# Nanobody design against a cyanobacterial BRK domain-containing protein

The target is a BRK domain-containing protein from Cyanophyceae, possibly a single domain of it.

Target sequence: MTVVSIGVQGAYTWESYETNLQKLKDWLEQHPEYEVVGPPRRLFYNSPMTPESIKMSEVQIAIALNFPQSPLM

Starting nanobody, numbered sequentially along the chain: QVQLVESGGGLVQAGASLRLSCAASGSLLSSSYHPMGWYRQAPGKQRELVAAITSRGGITNYADSVKGRFTISRDRAKNMVYLQMNSLKPEDTAVYYCNFRMIDTYEFYPSWGQGTQVTVSS

The two are predicted to dock like this:
Amino acid sequence: MTVVSIGVQGAYTWESYETNLQKLKDWLEQHPEYEVVGPPRRLFYNSPMTPESIKMSEVQIAIALNFPQSPLM
Amino acid sequence: QVQLVESGGGLVQAGASLRLSCAASGSLLSSSYHPMGWYRQAPGKQRELVAAITSRGGITNYADSVKGRFTISRDRAKNMVYLQMNSLKPEDTAVYYCNFRMIDTYEFYPSWGQGTQVTVSS
Repeated sequence: MTVVSIGVQGAYTWESYETNLQKLKDWLEQHPEYEVVGPPRRLFYNSPMTPESIKMSEVQIAIALNFPQSPLM
Repeated sequence: QVQLVESGGGLVQAGASLRLSCAASGSLLSSSYHPMGWYRQAPGKQRELVAAITSRGGITNYADSVKGRFTISRDRAKNMVYLQMNSLKPEDTAVYYCNFRMIDTYEFYPSWGQGTQVTVSS
């Protein structure tokens, strides 16, 4: 499965998720050659006990390439 | 949910033009990301993307086989997407589908219309 993703440092807040999800949506707005094939999701890499300033996470959207038969420029 | 209705298909001769319309309705159209595209499927072939347009309407992409002949556009106020097809060829014969792929927070809402037949005779 192919994804577009963004790595995130900091607390696991709703605001952080929404902000970074919007960055991925904005990126996809510039890349109509990709189609979204699934819901957005969030991955958490650290335990709740990890200090907030160094917590790591990731936001992902599943994608597929719309024009796979045309690899040339 | 989003409902899609295609129109504008028909039988035409090679070299003619057609304009397809896709009307979208539903409660989720105000979402921040809802790109739309036109796909087509000829008998015995896989469905292929023909043209895509971004949610904001500023960026388009086309299959190589239709570049310079087809133009996708959208009217955001009316929730309409159009495909202007010029210089039609017999190989453009297919059922044309409008597609809408919306995502929100944790959800994915793909929508397809029933399709409109385009037949190009020589």

All structures and outcomes described here are computed predictions, and none comes from a laboratory measurement.

## CDR1 and CDR2

The first design combines Ser32Thr and Tyr33Ile in the binder's CDR1 and is predicted to be damaging. Neither it nor the starting nanobody can be placed reliably on the target, so contacts offer no explanation. The starting sequence remains the running best.

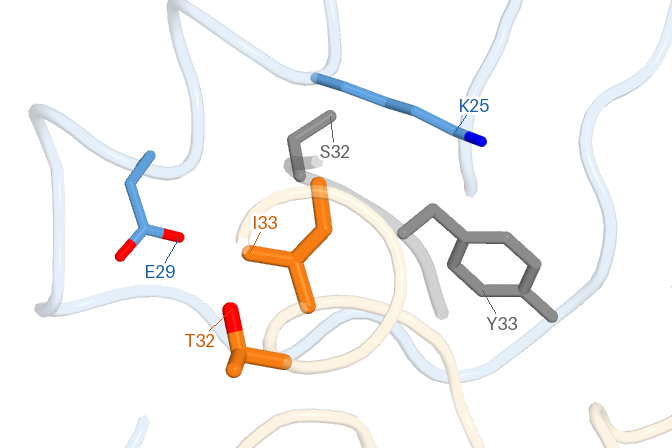
Ser32Thr and Tyr33Ile near target Lys25 and Glu29, with the old binder laid onto the new pose (old side chains gray, new ones orange, target residues blue). Only one of the repeated predictions is pictured each time, with dashes for its possible hydrogen bonds; some don't hold up in repeat predictions, and the text doesn't count them.

Ser31Gly in CDR1, together with Ile59Arg in CDR2, is expected to enhance affinity. A defined binding mode now emerges, in which Arg59 hydrogen-bonds to target Gln30 and lies against both that residue and target Pro32. Gly31 makes no consistent contact, although glycine may allow its loop a different shape. The two contributions cannot be separated here, and both edits enter the running best.

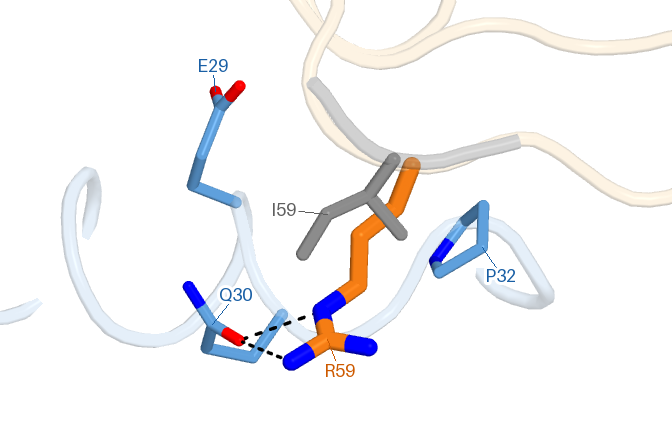
Ile59Arg beside target Glu29, Gln30 and Pro32.

## CDR3 and its neighbouring loops

A design carrying Pro35Met, Ser55Arg, Asp104Phe and Tyr106His is predicted to be severely damaging. In the running best, binder Pro35 rests on target Glu35, Ser55 forms a backbone hydrogen bond with target Glu29, Asp104 makes a salt bridge with target Lys25, and Tyr106 lies against target Pro39. After the edits, no dependable binding mode remains. Phenylalanine cannot replace the charge of Asp104, but any of the four changes could be responsible, and none is kept.

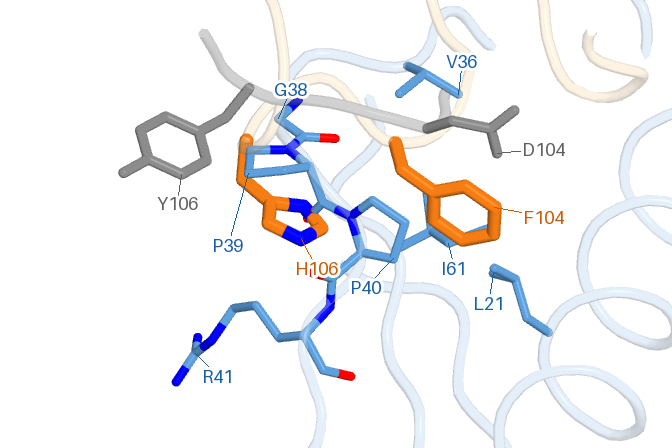
Asp104Phe and Tyr106His laid onto the earlier pose, with target Leu21, Val36, Pro39, Pro40 and Ile61 among the residues shown.

Pro110Asp, in CDR3, is predicted to be advantageous and is carried forward. Neither side chain engages the target, and the contacts that change are in CDR1. Binder Gly31 and Tyr33 take over from Ser32 in contacting target Lys25, while Tyr33 replaces His34 as hydrogen-bond partner to the backbone of target Leu28. Removing the proline may alter how the loops settle, though this indirect effect is only an inference.

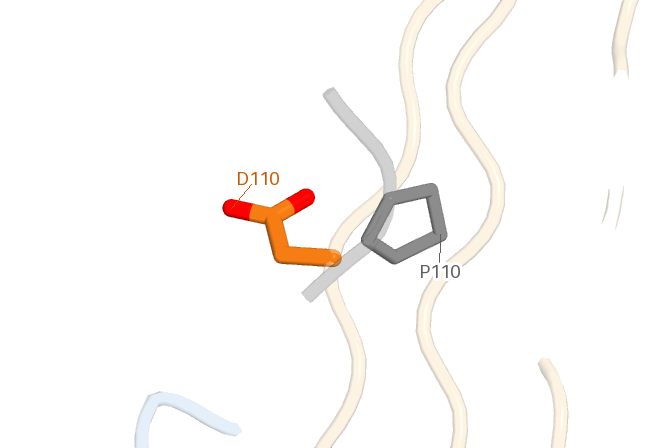
Pro110Asp, with no target residue close enough to be drawn.

Pairing Ile103Met with Asp104His is expected to reduce affinity sharply. Binder Ile103 had occupied a hydrophobic patch formed by target Val36, Pro40 and Ile61, while Asp104 paired with target Lys25. The edited nanobody has no reliable placement. A longer, more flexible methionine may fit the patch poorly, and histidine lacks the negative charge, but the two effects are confounded. The running best is unchanged.

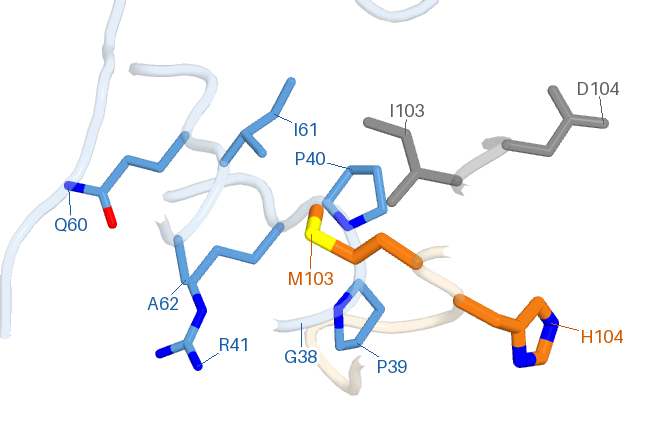
Ile103Met and Asp104His laid onto the earlier pose, near target Gly38 to Arg41 and Gln60 to Ala62.

Ser32Arg, Tyr33Arg, Thr54Tyr and Ser55Asn together are predicted to be highly damaging. Binder Ser32 had only grazed target Lys25, but Tyr33 had covered target Lys25, Leu28, Glu29 and Val36. Thr54 and Ser55 had both hydrogen-bonded to target Glu29. The binding mode becomes uncertain, perhaps because arginines arrive beside a target lysine or because a bulky ring replaces the small threonine. The design is set aside.

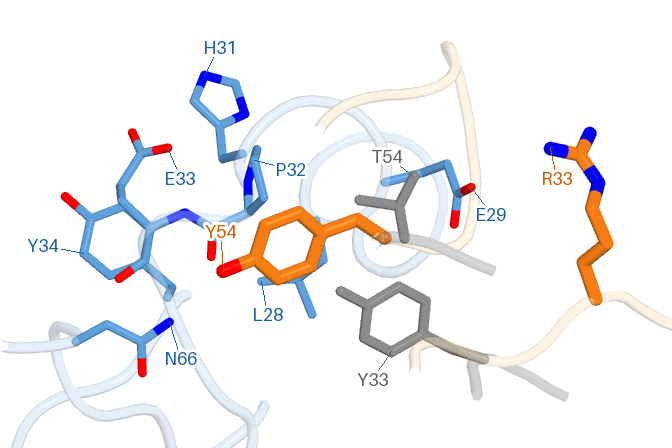
Thr54Tyr and Tyr33Arg laid onto the earlier pose, with target Leu28, Glu29, Pro32 and Tyr34 among the residues shown.

## The helical face and the patch around target Val36

The single edit Thr105Tyr in CDR3 is expected to enhance affinity. Threonine had touched target Trp14 and made a backbone hydrogen bond with target Tyr17. Tyrosine preserves both interactions, extends across target Tyr17 and Glu18, and adds a hydrogen bond to Glu18. A broad ring with a polar tip appears well suited to this partly aromatic, partly acidic helix surface. Although binder Tyr33 loses contact with target Glu29, this design becomes the running best.

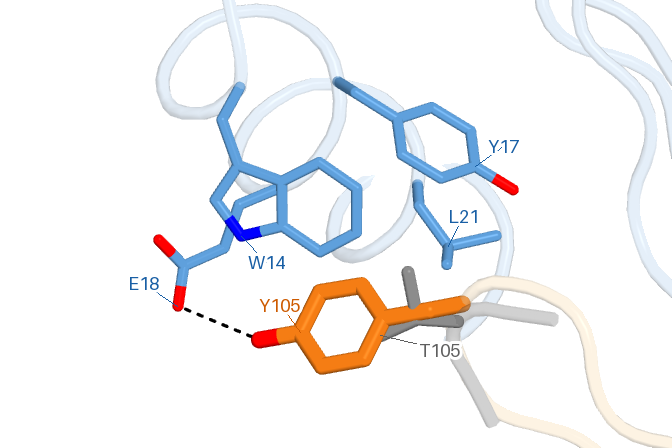
Thr105Tyr against target Trp14, Tyr17, Glu18 and Leu21.

For Tyr33Asn, the prediction is a large reduction in affinity. The binder's tyrosine had spanned target Lys25, Leu28 and Val36 and hydrogen-bonded to the Leu28 backbone, whereas asparagine only brushes target Glu29. Target Lys25 also loses its bonds to binder Gly31 and Asp104, and binder Arg101 no longer rests on target Val36. The ring therefore seems both to cover nonpolar surface and to support neighbouring interactions. Tyr33 is retained.

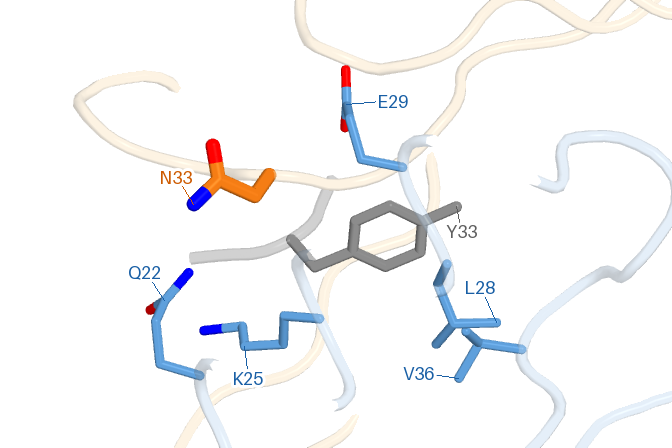
Tyr33Asn with target Gln22, Lys25, Leu28, Glu29 and Val36.

Ile103Tyr, made on its own, is predicted to be severely damaging. The fit of isoleucine against target Val36, Pro40 and Ile61 gives way to a complex that cannot be modelled with confidence. This patch probably suits a compact aliphatic group better than a long, hydroxyl-bearing ring. The running best keeps Ile103.

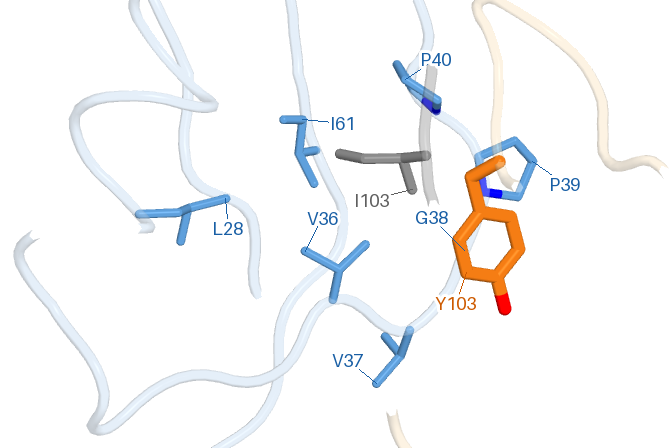
Ile103Tyr near target Leu28, Val36 to Pro40, and Ile61.

## The region around target Glu29 and Pro32

Arg59Ile restores the original CDR2 residue and is predicted to be tolerated, with no clear change. Isoleucine gives up the hydrogen bond to target Gln30 but still lies against Gln30 and Pro32. Elsewhere, binder Tyr33 regains target Glu29, and Tyr105 reaches target Leu21. The arginine's charge and hydrogen bond thus appear dispensable in this background. Without a gain, the running best keeps Arg59.

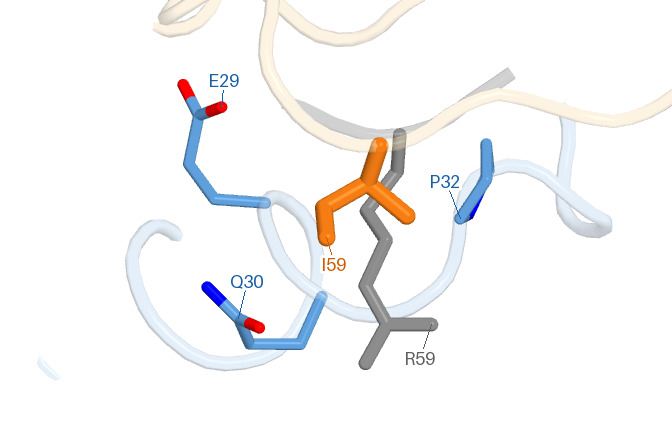
Arg59Ile beside target Glu29, Gln30 and Pro32.

The combination of His34Ile, Pro35Arg, Gly57Ser and Arg59Ala is predicted to be advantageous. Binder Arg35, replacing a proline that had lost steady contact, lies along target Glu35 and hydrogen-bonds to target Asn66 and to the backbone of target Pro32 and Tyr34. Ser57 hydrogen-bonds with target Glu29, which glycine had hardly reached. Ile34 only skims Glu29, and Ala59 keeps the contact with Pro32. The new polar interactions plausibly outweigh the losses, which include the hydrogen bonds from binder Tyr33 to target Leu28 and from the Ser55 backbone to Glu29. No edit is isolated, and all four are carried forward.

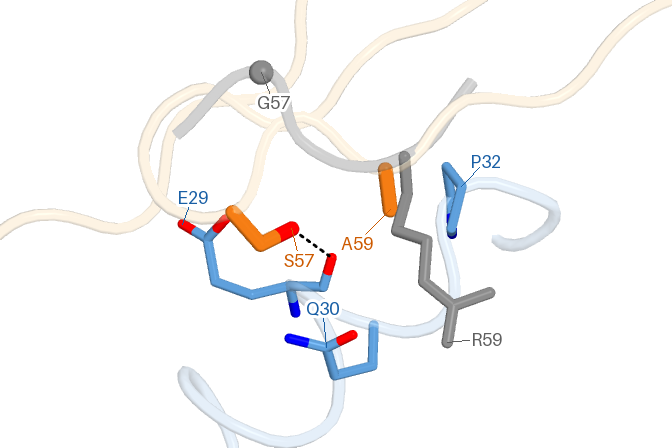
Arg59Ala and Gly57Ser beside target Glu29, Gln30 and Pro32.

## Loop flanks and the target's strand and helix edges

Glu107Thr is expected to leave affinity essentially unchanged. Both side chains make only glancing contact with target Pro39 and Pro40, so the charge at this CDR3 position seems to matter little. The edit is not adopted here.

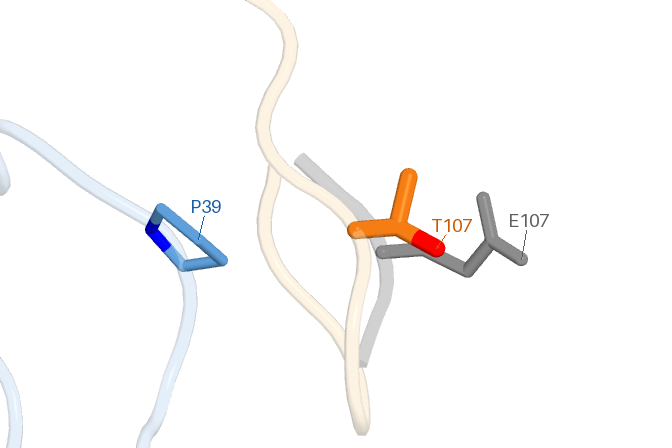
Glu107Thr next to target Pro39.

Met36Tyr, at the end of CDR1, is predicted to be tolerated without benefit. Neither residue touches the target consistently, and the only addition is a contact between binder framework Tyr39 and target Glu35. The running best stays as it is.

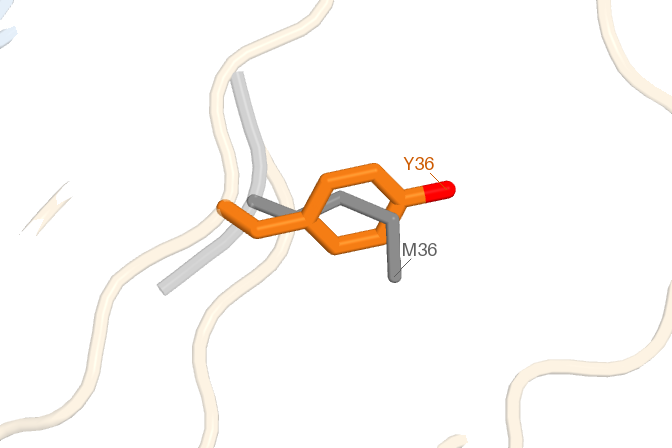
Met36Tyr, with no target residue within drawing distance.

With Ser32Thr and Thr54Ile, predicted affinity remains about the same. Binder position 32 stays marginal to target Lys25. Ile54 keeps threonine's contacts with target Glu29 and Pro32 but cannot make its hydrogen bonds. Meanwhile, binder Ser57 gains a hydrogen bond to Glu29, and Arg35 trades its bonds to the target backbone for a salt bridge with target Glu35. These shifts may compensate for the loss. Neither edit is kept.

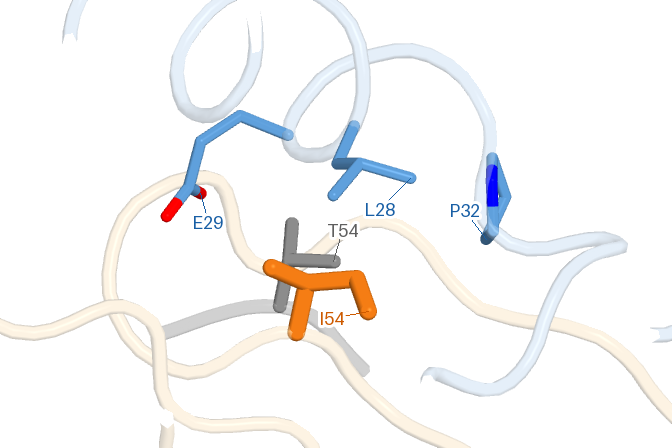
Thr54Ile with target Leu28, Glu29 and Pro32.

A design joining Leu28Ile, Met36Tyr, Glu107Thr and Tyr109Asp is expected to enhance affinity and becomes the running best. Of these binder positions, only 107 touches the target, and only lightly. Binder Arg35 pairs with target Glu35, Ser57 gains a hydrogen bond to target Glu29, and Asn61 meets target Phe67. The same shifts brought no net gain in the preceding design, so contacts do not readily explain the result. Since Met36Tyr and Glu107Thr are neutral singly, the benefit may come from the other two edits or from the combination.

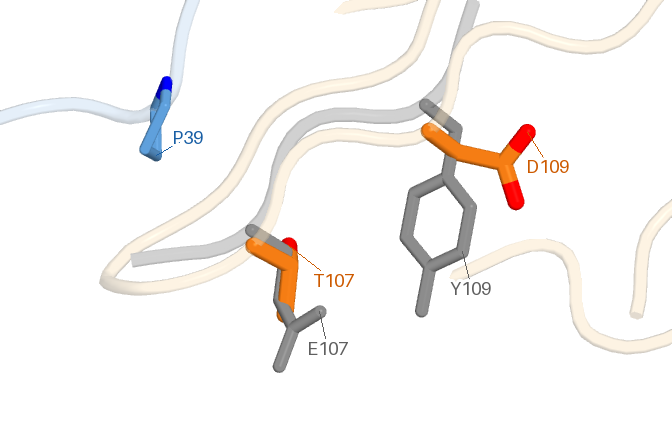
Glu107Thr and Tyr109Asp, with target Pro39.

Ser57Arg with Ile103Tyr is predicted to be strongly damaging. Arg57 stays against target Glu29 but loses part of serine's hydrogen bonding. Tyr103 contacts the same patch as isoleucine and extends to target Lys25 and Leu28. Binder Arg35 loses its salt bridge with target Glu35, and Asn61 parts from target Asn66 and Phe67. Given its earlier effect alone, Tyr103 is the likelier cause, perhaps by displacing the nanobody, although Arg57 may contribute. Neither edit is retained.

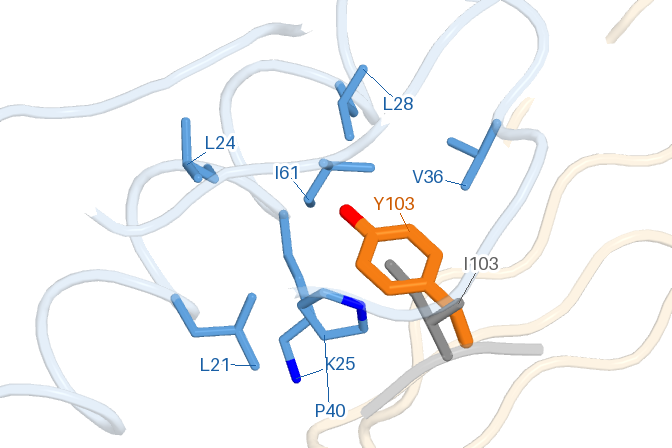
Ile103Tyr among target Leu21, Leu24, Lys25, Leu28, Val36, Pro40 and Ile61.

## The interface as a whole

The best design overall is the one completed by Leu28Ile, Met36Tyr, Glu107Thr and Tyr109Asp. It also carries Ser31Gly, His34Ile, Pro35Arg, Gly57Ser, Ile59Ala, Thr105Tyr and Pro110Asp relative to the start. Its interface is modelled with confidence, and its predicted affinity is far higher than that of the starting nanobody.

Final sequence: QVQLVESGGGLVQAGASLRLSCAASGSILSGSYIRYGWYRQAPGKQRELVAAITSRSGATNYADSVKGRFTISRDRAKNMVYLQMNSLKPEDTAVYYCNFRMIDYYTFDDSWGQGTQVTVSS

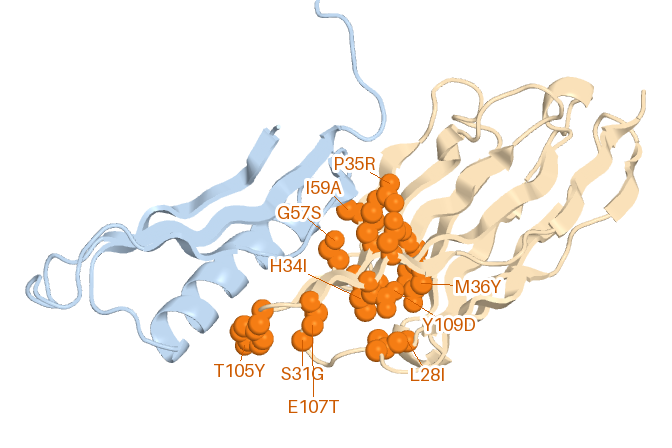
The final complex, with the target pale blue, the binder pale orange and side chains that differ from the start as orange spheres.

The predictions favor three nonpolar anchors on the binder, each supported by a single-edit comparison. These are a tyrosine at 33 across target Lys25, Leu28 and Val36, a compact isoleucine at 103 against target Val36, Pro40 and Ile61, and a tyrosine at 105 along the target helix from Trp14 to Leu21. Binder Tyr106 and Phe108 extend this cover to target Trp14 and Tyr17 and to Val36 through Pro39, respectively.

Around these anchors, the models favor complementary polar groups, although their individual contributions are less certain. Binder Asp104 pairs with target Lys25, Arg35 and Arg101 with target Glu35, and Arg56 with target Asp26. The small hydroxyl side chains of Thr54 and Ser57 engage target Glu29, though position 54 also accepts isoleucine. Position 59 seems to need only modest contact with target Pro32, and positions 36 and 107 are permissive.

The predictions argue against shrinking binder Tyr33 to a small polar residue or enlarging Ile103 to tyrosine, even where the larger ring touches more of the target. They also suggest keeping the negative charge at 104, although it is removed only alongside other edits.